The target is 3-hydroxybutyryl-CoA dehydratase from Bacteroidota.

Target sequence: MEFINLKTPLNTNDFEVGQKFLFGPISLSEQEIIEFAKINDPLPFHIDTNVAQKSVFKSLVASGSQLFTVFYKNQVIPIIGHTIIAGLEINNWKFLLPVFPNQPYIPSLTITYIKFNTIKKHAAVKWFYEFKSAKYELVQSLEITSLHKIS

Starting nanobody, numbered sequentially along the chain: QVQLVESGGGLAQAGGSLRLSCAASGRGFSDYNVAWFRQPPGKEREFVAAGWLTGNYPYYADSVKGRFTISRDNAKNTVYLQMNSLKPEDTAVYYCAAFRLVVSERGGGVDYWGQGTQVTVSS

Folding the sequences together gives this model.
Amino acid sequence: MEFINLKTPLNTNDFEVGQKFLFGPISLSEQEIIEFAKINDPLPFHIDTNVAQKSVFKSLVASGSQLFTVFYKNQVIPIIGHTIIAGLEINNWKFLLPVFPNQPYIPSLTITYIKFNTIKKHAAVKWFYEFKSAKYELVQSLEITSLHKIS
Amino acid sequence: QVQLVESGGGLAQAGGSLRLSCAASGRGFSDYNVAWFRQPPGKEREFVAAGWLTGNYPYYADSVKGRFTISRDNAKNTVYLQMNSLKPEDTAVYYCAAFRLVVSERGGGVDYWGQGTQVTVSS
């Protein structure tokens, strides 16, 4: 297999408030939902499909944190992980609609705040995460502030 | 290396339609997602639409939702932008862009840009 082009890295000096990053859709299988919940969030409506069908959700539903966790691992870390020094805070995690198996969820990421420290060569960056359904309805949002190295 | 060439621009009346094409050549285009951007006269380039390799769940700028449709023909290495219900505000140079994982609404993450095609919409 031949390399045709290298991925263009995103660098901290190029970050601007108001930049919005668009990513491809994410889907979770029933098995992925059940396995994640057995380890991390063992509520019956995340694990047992019969119990979940009798719940207010009327279907198996993913743990609240799973969609973000999968997105962060598979799509965010590959593009900015090389700049990250530390997580600083998570704020305003909103769970507005359920996450169902085998449905697409469309993530986006917006920079809402940057504080550069040119002496220490760091920047504190606030990232606004949004996940939308196939109908473009907001399903989840959260804010993460992380510290990024410059260069 | 991927090369992108836009075509199908031109003059349209308000309420009319145009179909833009983005023909790709070179190796590896099958691994790229595609976006459309536009640069209105005297303004910065702005995001229009993004399409994914799967062809499902494209993303549209609010200003074009319901009027524009992005589509892709992998057999022809070609991406399309169907533009319906055109408005004078749609007047711009339209650019095709190829990206791997992510695209910023300001063009970050784009690996290859096309040369652009002019669209002019008169009232």

Nothing here has been measured: all structures and effects on binding are computed predictions.

The first step, W52F, likely makes the binder tighter than its parent, the starting design. In CDR2, Trp52 lies against the target's Leu22, Phe23, Gly24 and Pro25. Phe52 keeps all but Pro25, and the binder's Tyr59 gains a hydrogen bond to the backbone of Phe23. The smaller ring may let CDR2 settle better against this strand. The mutant becomes the parent.

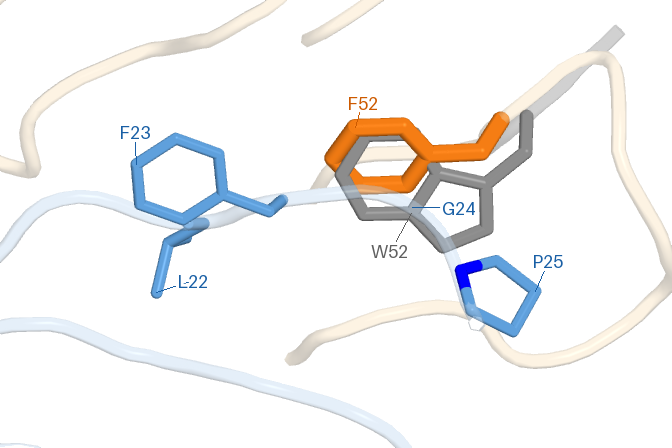
W52F, with the old side chain in gray, the new one in orange, and target Leu22, Phe23, Gly24 and Pro25 in blue. Dashes in these pictures mark polar contacts in a single prediction; the discussion ignores those that don't recur across predictions.

What T54R and G108L together produce is tighter predicted binding. Position 54 in CDR2 only grazes the target, whether threonine or arginine. In CDR3, Gly108 merely brushes the target's Leu10, whereas Leu108 rests against Leu10, Asp14 and Phe21. Covering this largely hydrophobic patch is a plausible source of the gain, although neither mutation is tested alone. Both are carried forward.

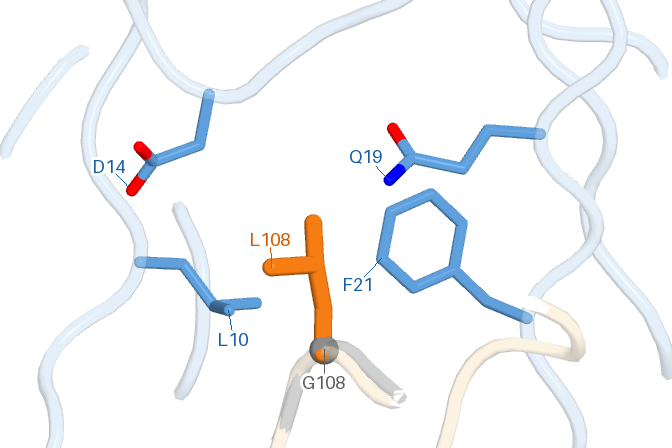
G108L beside target Leu10, Asp14, Gln19 and Phe21.

The next step pairs R106W with Y112E, and the computed verdict is neutral. In CDR3, Arg106 forms a salt bridge with the target's Glu16 and touches Gln19; tryptophan trades the bridge for packing along Glu16, Gly18 and Gln19. Glu112 loses the tyrosine's faint contact with target Lys7. The new packing may offset the lost charge pair. The parent is unchanged.

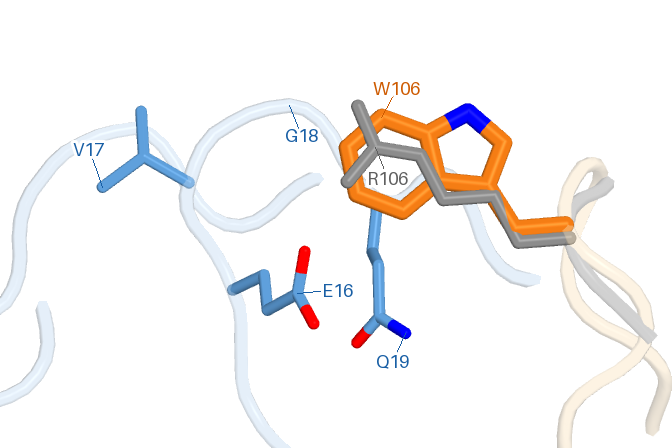
R106W with target Glu16, Val17, Gly18 and Gln19.

Y57W with V103L is expected to make a looser binder than the parent. In CDR2, Trp57 retains the tyrosine's contacts with target Pro25, Pro104, Ile106 and Ala134 and adds a hydrogen bond to Tyr136, but the binder's Pro58 loses its backbone bond to that same residue. In CDR3, Leu103 keeps the main-chain hydrogen bond with target Leu22 but lacks the valine's packing against it. Either larger side chain could be a poorer fit, and neither is kept.

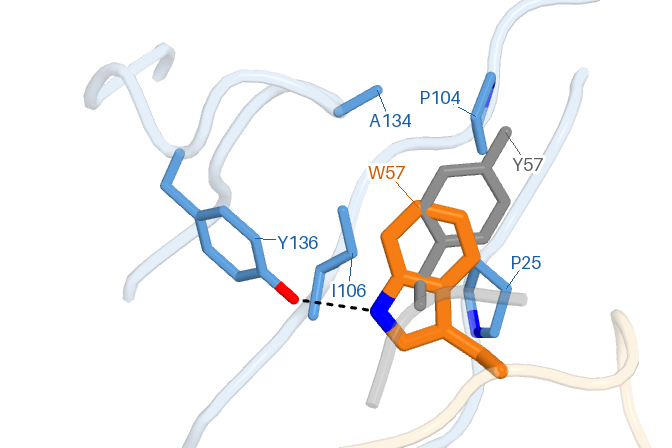
Y57W among target Pro25, Pro104, Ile106, Ala134 and Tyr136.

V102M produces essentially unaltered binding in the model. Val102 of CDR3 already occupies a hydrophobic patch formed by the target's Phe21, Phe23 and Ile79. Methionine also reaches Leu10, but the cost of ordering a flexible side chain may cancel that benefit. Valine stays.

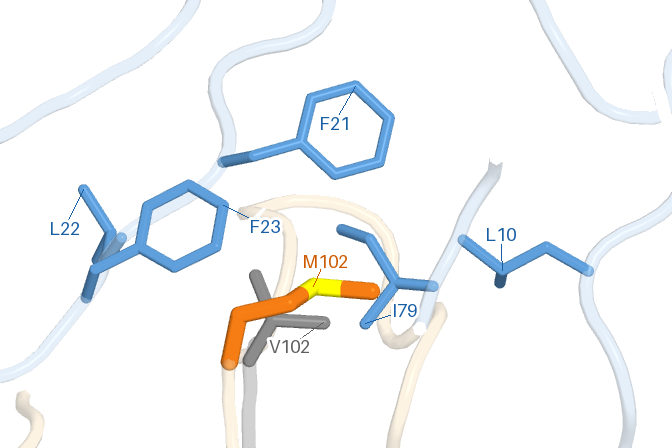
V102M with target Leu10, Phe21, Leu22, Phe23 and Ile79.

For G109L, the predicted verdict is a large loss. Gly109 in CDR3 only skims the target's Leu10, and the mutant cannot be placed reliably on the target, so its contacts offer no explanation. The loop may need glycine's small size or backbone freedom here. The mutation is discarded.

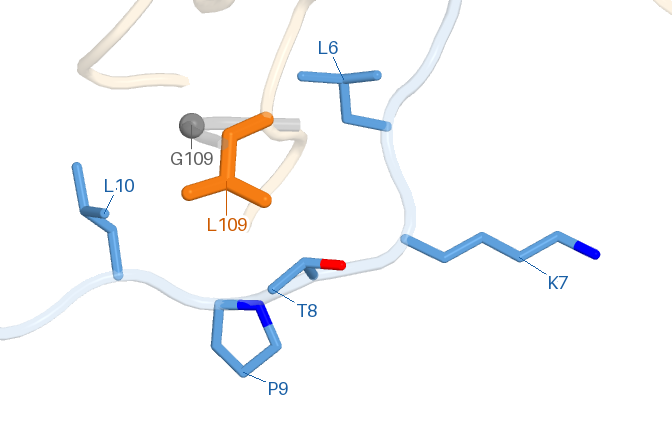
G109L near the target stretch from Leu6 to Leu10.

L101G likely makes the binder tighter than the parent. Leu101 in CDR3 leans on the target's Ile4, Leu6 and Ile79, while glycine makes only glancing contact with Ile4 and Leu22 through Gly24. Further along the loop, however, the binder's Glu105 gains packing against target Leu22, and its Arg106 gains a hydrogen bond to the backbone of target Val17. Removing the side chain perhaps lets the whole loop seat better. Gly101 joins the parent.

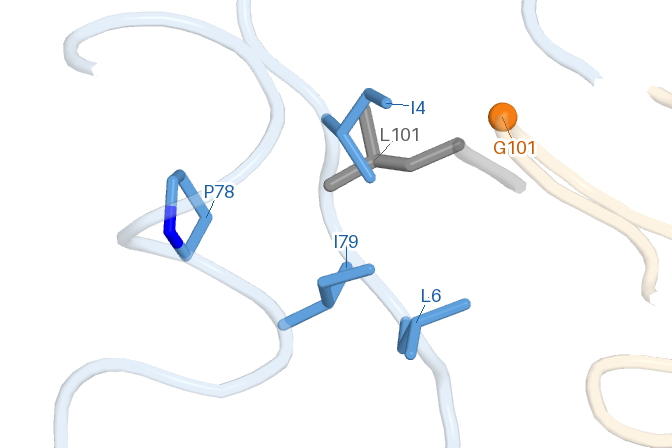
L101G with target Ile4, Leu6, Pro78 and Ile79.

What E105T produces is tighter modelled binding. Glu105 in CDR3 pairs its main chain with the target's Lys20 and lies against Lys20 and Leu22. Threonine preserves the pairing and the Lys20 packing, and adds a hydrogen bond to the Lys20 backbone. A short hydroxyl side chain seems to suit this strand edge, enough to outweigh losing the Leu22 contact and the bond from binder Arg106 to target Val17. Thr105 is retained.

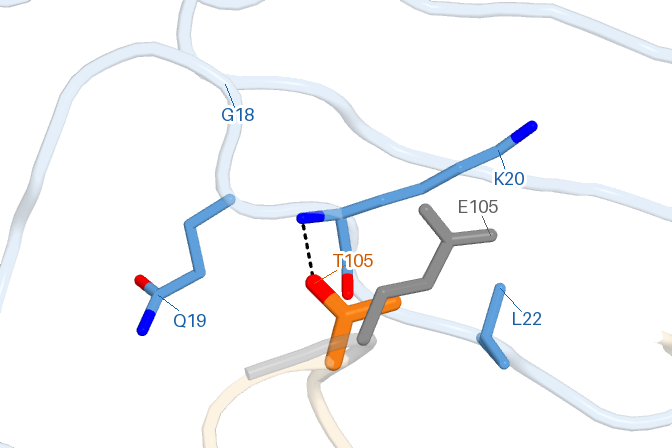
E105T alongside target Gly18, Gln19, Lys20 and Leu22.

Y112D receives a computed verdict of neutral. Tyr112, at the end of CDR3, now rests on the target's Lys7. Aspartate makes no lasting contact, despite a charge complementary to the lysine, which suggests that the tyrosine's packing contributes little. The parent stands.

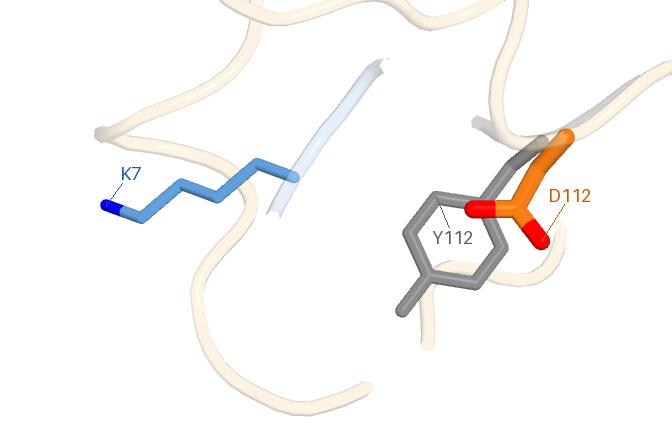
Y112D and target Lys7.

Y59R likely leaves the binder neither tighter nor looser than the parent. Tyr59 in CDR2 contacts the target's Leu22 and Ile106 and hydrogen-bonds to the backbones of Phe23 and Pro107. Arginine reproduces all of this except the Pro107 bond, while the binder's Val103 loses its packing against Leu22. An aliphatic stem with a polar tip apparently substitutes adequately, but the mutation is not adopted.

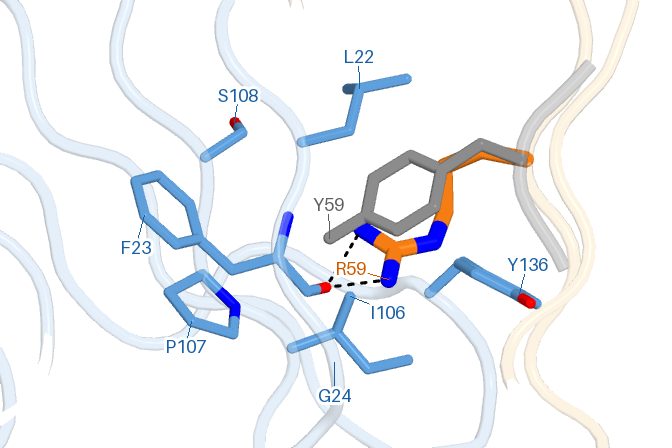
Y59R with target residues including Leu22, Phe23, Ile106 and Pro107.

Together, F52V and Y57S produce much weaker predicted binding. Val52 loses the ring's packing and only grazes the target's Phe23, Gly24 and Pro25. Ser57 gives up target Pro25 and Pro104, touching Ile106, Ala134 and Tyr136 and bonding to the Ala134 backbone. Elsewhere in the binder, Tyr59 loses its bond to target Phe23, and Arg106 and Leu108 lose packing against target Glu16 and Asp14, respectively. Removing both rings may unsettle the wider interface, though their effects cannot be separated. Both mutations are dropped.

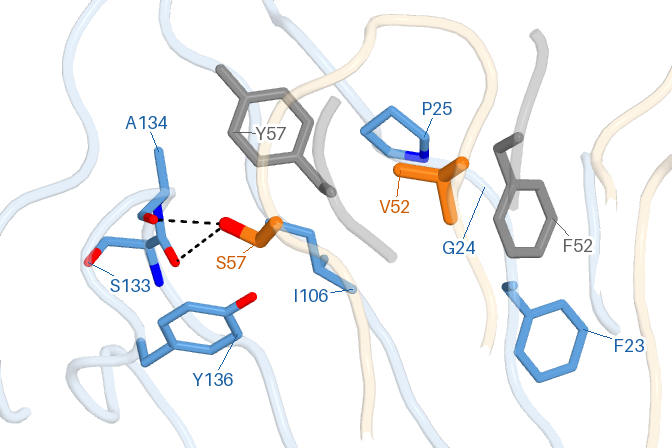
F52V and Y57S with target residues including Phe23, Pro25, Ile106, Ala134 and Tyr136.

For T105V, the modelled verdict is a loss. Valine has nearly threonine's shape and keeps the main-chain pairing and packing with the target's Lys20, but it cannot make the side-chain hydrogen bond. The comparison points to the hydroxyl as the useful feature, and a new contact between binder Val102 and target Leu6 does not compensate. Threonine stays.

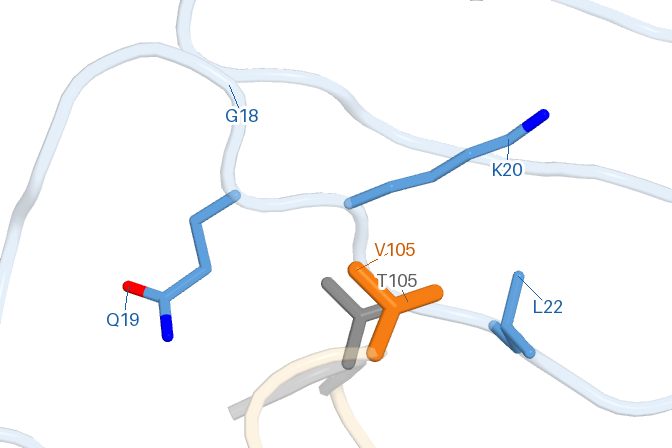
T105V beside target Gly18, Gln19, Lys20 and Leu22.

T105W is expected to make the binder far looser than the parent. Tryptophan also retains the pairing and packing with target Lys20 while lacking the hydroxyl's bond. In addition, the binder's Arg106 comes away from target Gln19, and its Leu108 from target Leu10. The bulky ring probably displaces the neighbouring part of CDR3, and the mutation is set aside.

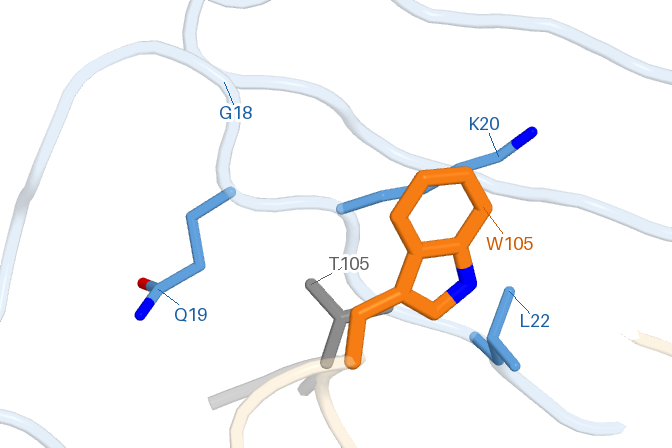
T105W with target Gly18, Gln19, Lys20 and Leu22.

What F52I produces is much weaker computed binding. Like valine, isoleucine leaves the target's Leu22 and only brushes Phe23, Gly24 and Pro25. The contacts of CDR2 rearrange: Tyr57 shifts from target Pro25 and Pro104 to Tyr136, which binder Pro58 now also lies against, while binder Leu53 meets Pro25 and Tyr59 loses its bond to target Phe23. Hydrophobicity alone thus seems insufficient, and a flat ring may be what positions the loop. Phe52 remains.

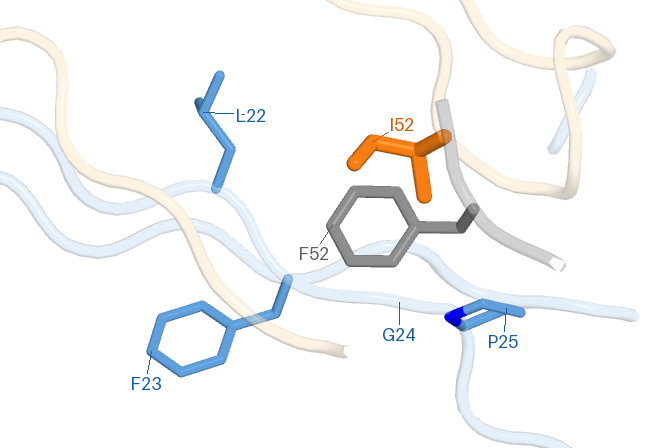
F52I against target Leu22, Phe23, Gly24 and Pro25.

For Y59F combined with G107R, the predicted verdict is a loss. Phe59 still touches the target's Leu22 but loses Ile106 and the hydrogen bonds to the Phe23 and Pro107 backbones. Position 107 in CDR3 makes no stable contact before or after. The missing hydroxyl is a plausible cause, consistent with the tolerance for hydrogen-bonding arginine at 59, although replacing Gly107 could also strain its loop. Neither mutation is kept.

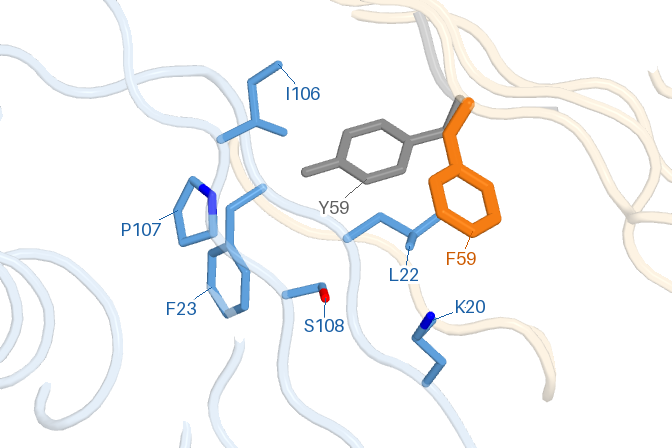
Y59F with target Lys20, Leu22, Phe23, Ile106, Pro107 and Ser108.

The best design carries W52F, T54R, L101G, E105T and G108L. It is predicted to bind far better than the starting nanobody, with a confidently modelled interface.

Final sequence: QVQLVESGGGLAQAGGSLRLSCAASGRGFSDYNVAWFRQPPGKEREFVAAGFLRGNYPYYADSVKGRFTISRDNAKNTVYLQMNSLKPEDTAVYYCAAFRGVVSTRGLGVDYWGQGTQVTVSS

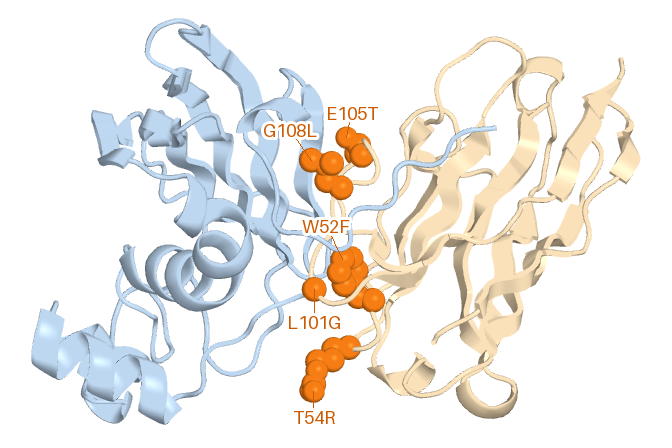
The whole final complex, with the target in pale blue, the binder in pale orange, and side chains that differ from the start as orange spheres.

The predictions favor a binder that follows the target strand from Lys20 to Phe23, satisfying its backbone and covering its hydrophobic side chains. In CDR3, Val103 and Thr105 pair with that backbone, and position 105 does best with a small hydroxyl side chain. Nonpolar residues at 102 and 108 cover the surface around target Phe21, and glycine is preferred to leucine at 101 and 109. In CDR2, the preferences are a compact aromatic ring at 52, tyrosine at 57, and a residue at 59 that both packs and donates a hydrogen bond. The binder's framework Phe47 also covers target Leu22, but is never varied.

Binder positions 106 and 112 appear more tolerant. The predictions argue against branched aliphatic residues at 52, losing the hydroxyl or adding bulk at 105, and leucine at 109. Less certainly, because the evidence comes from paired mutations, they also disfavor tryptophan or serine at 57, phenylalanine at 59 and leucine at 103.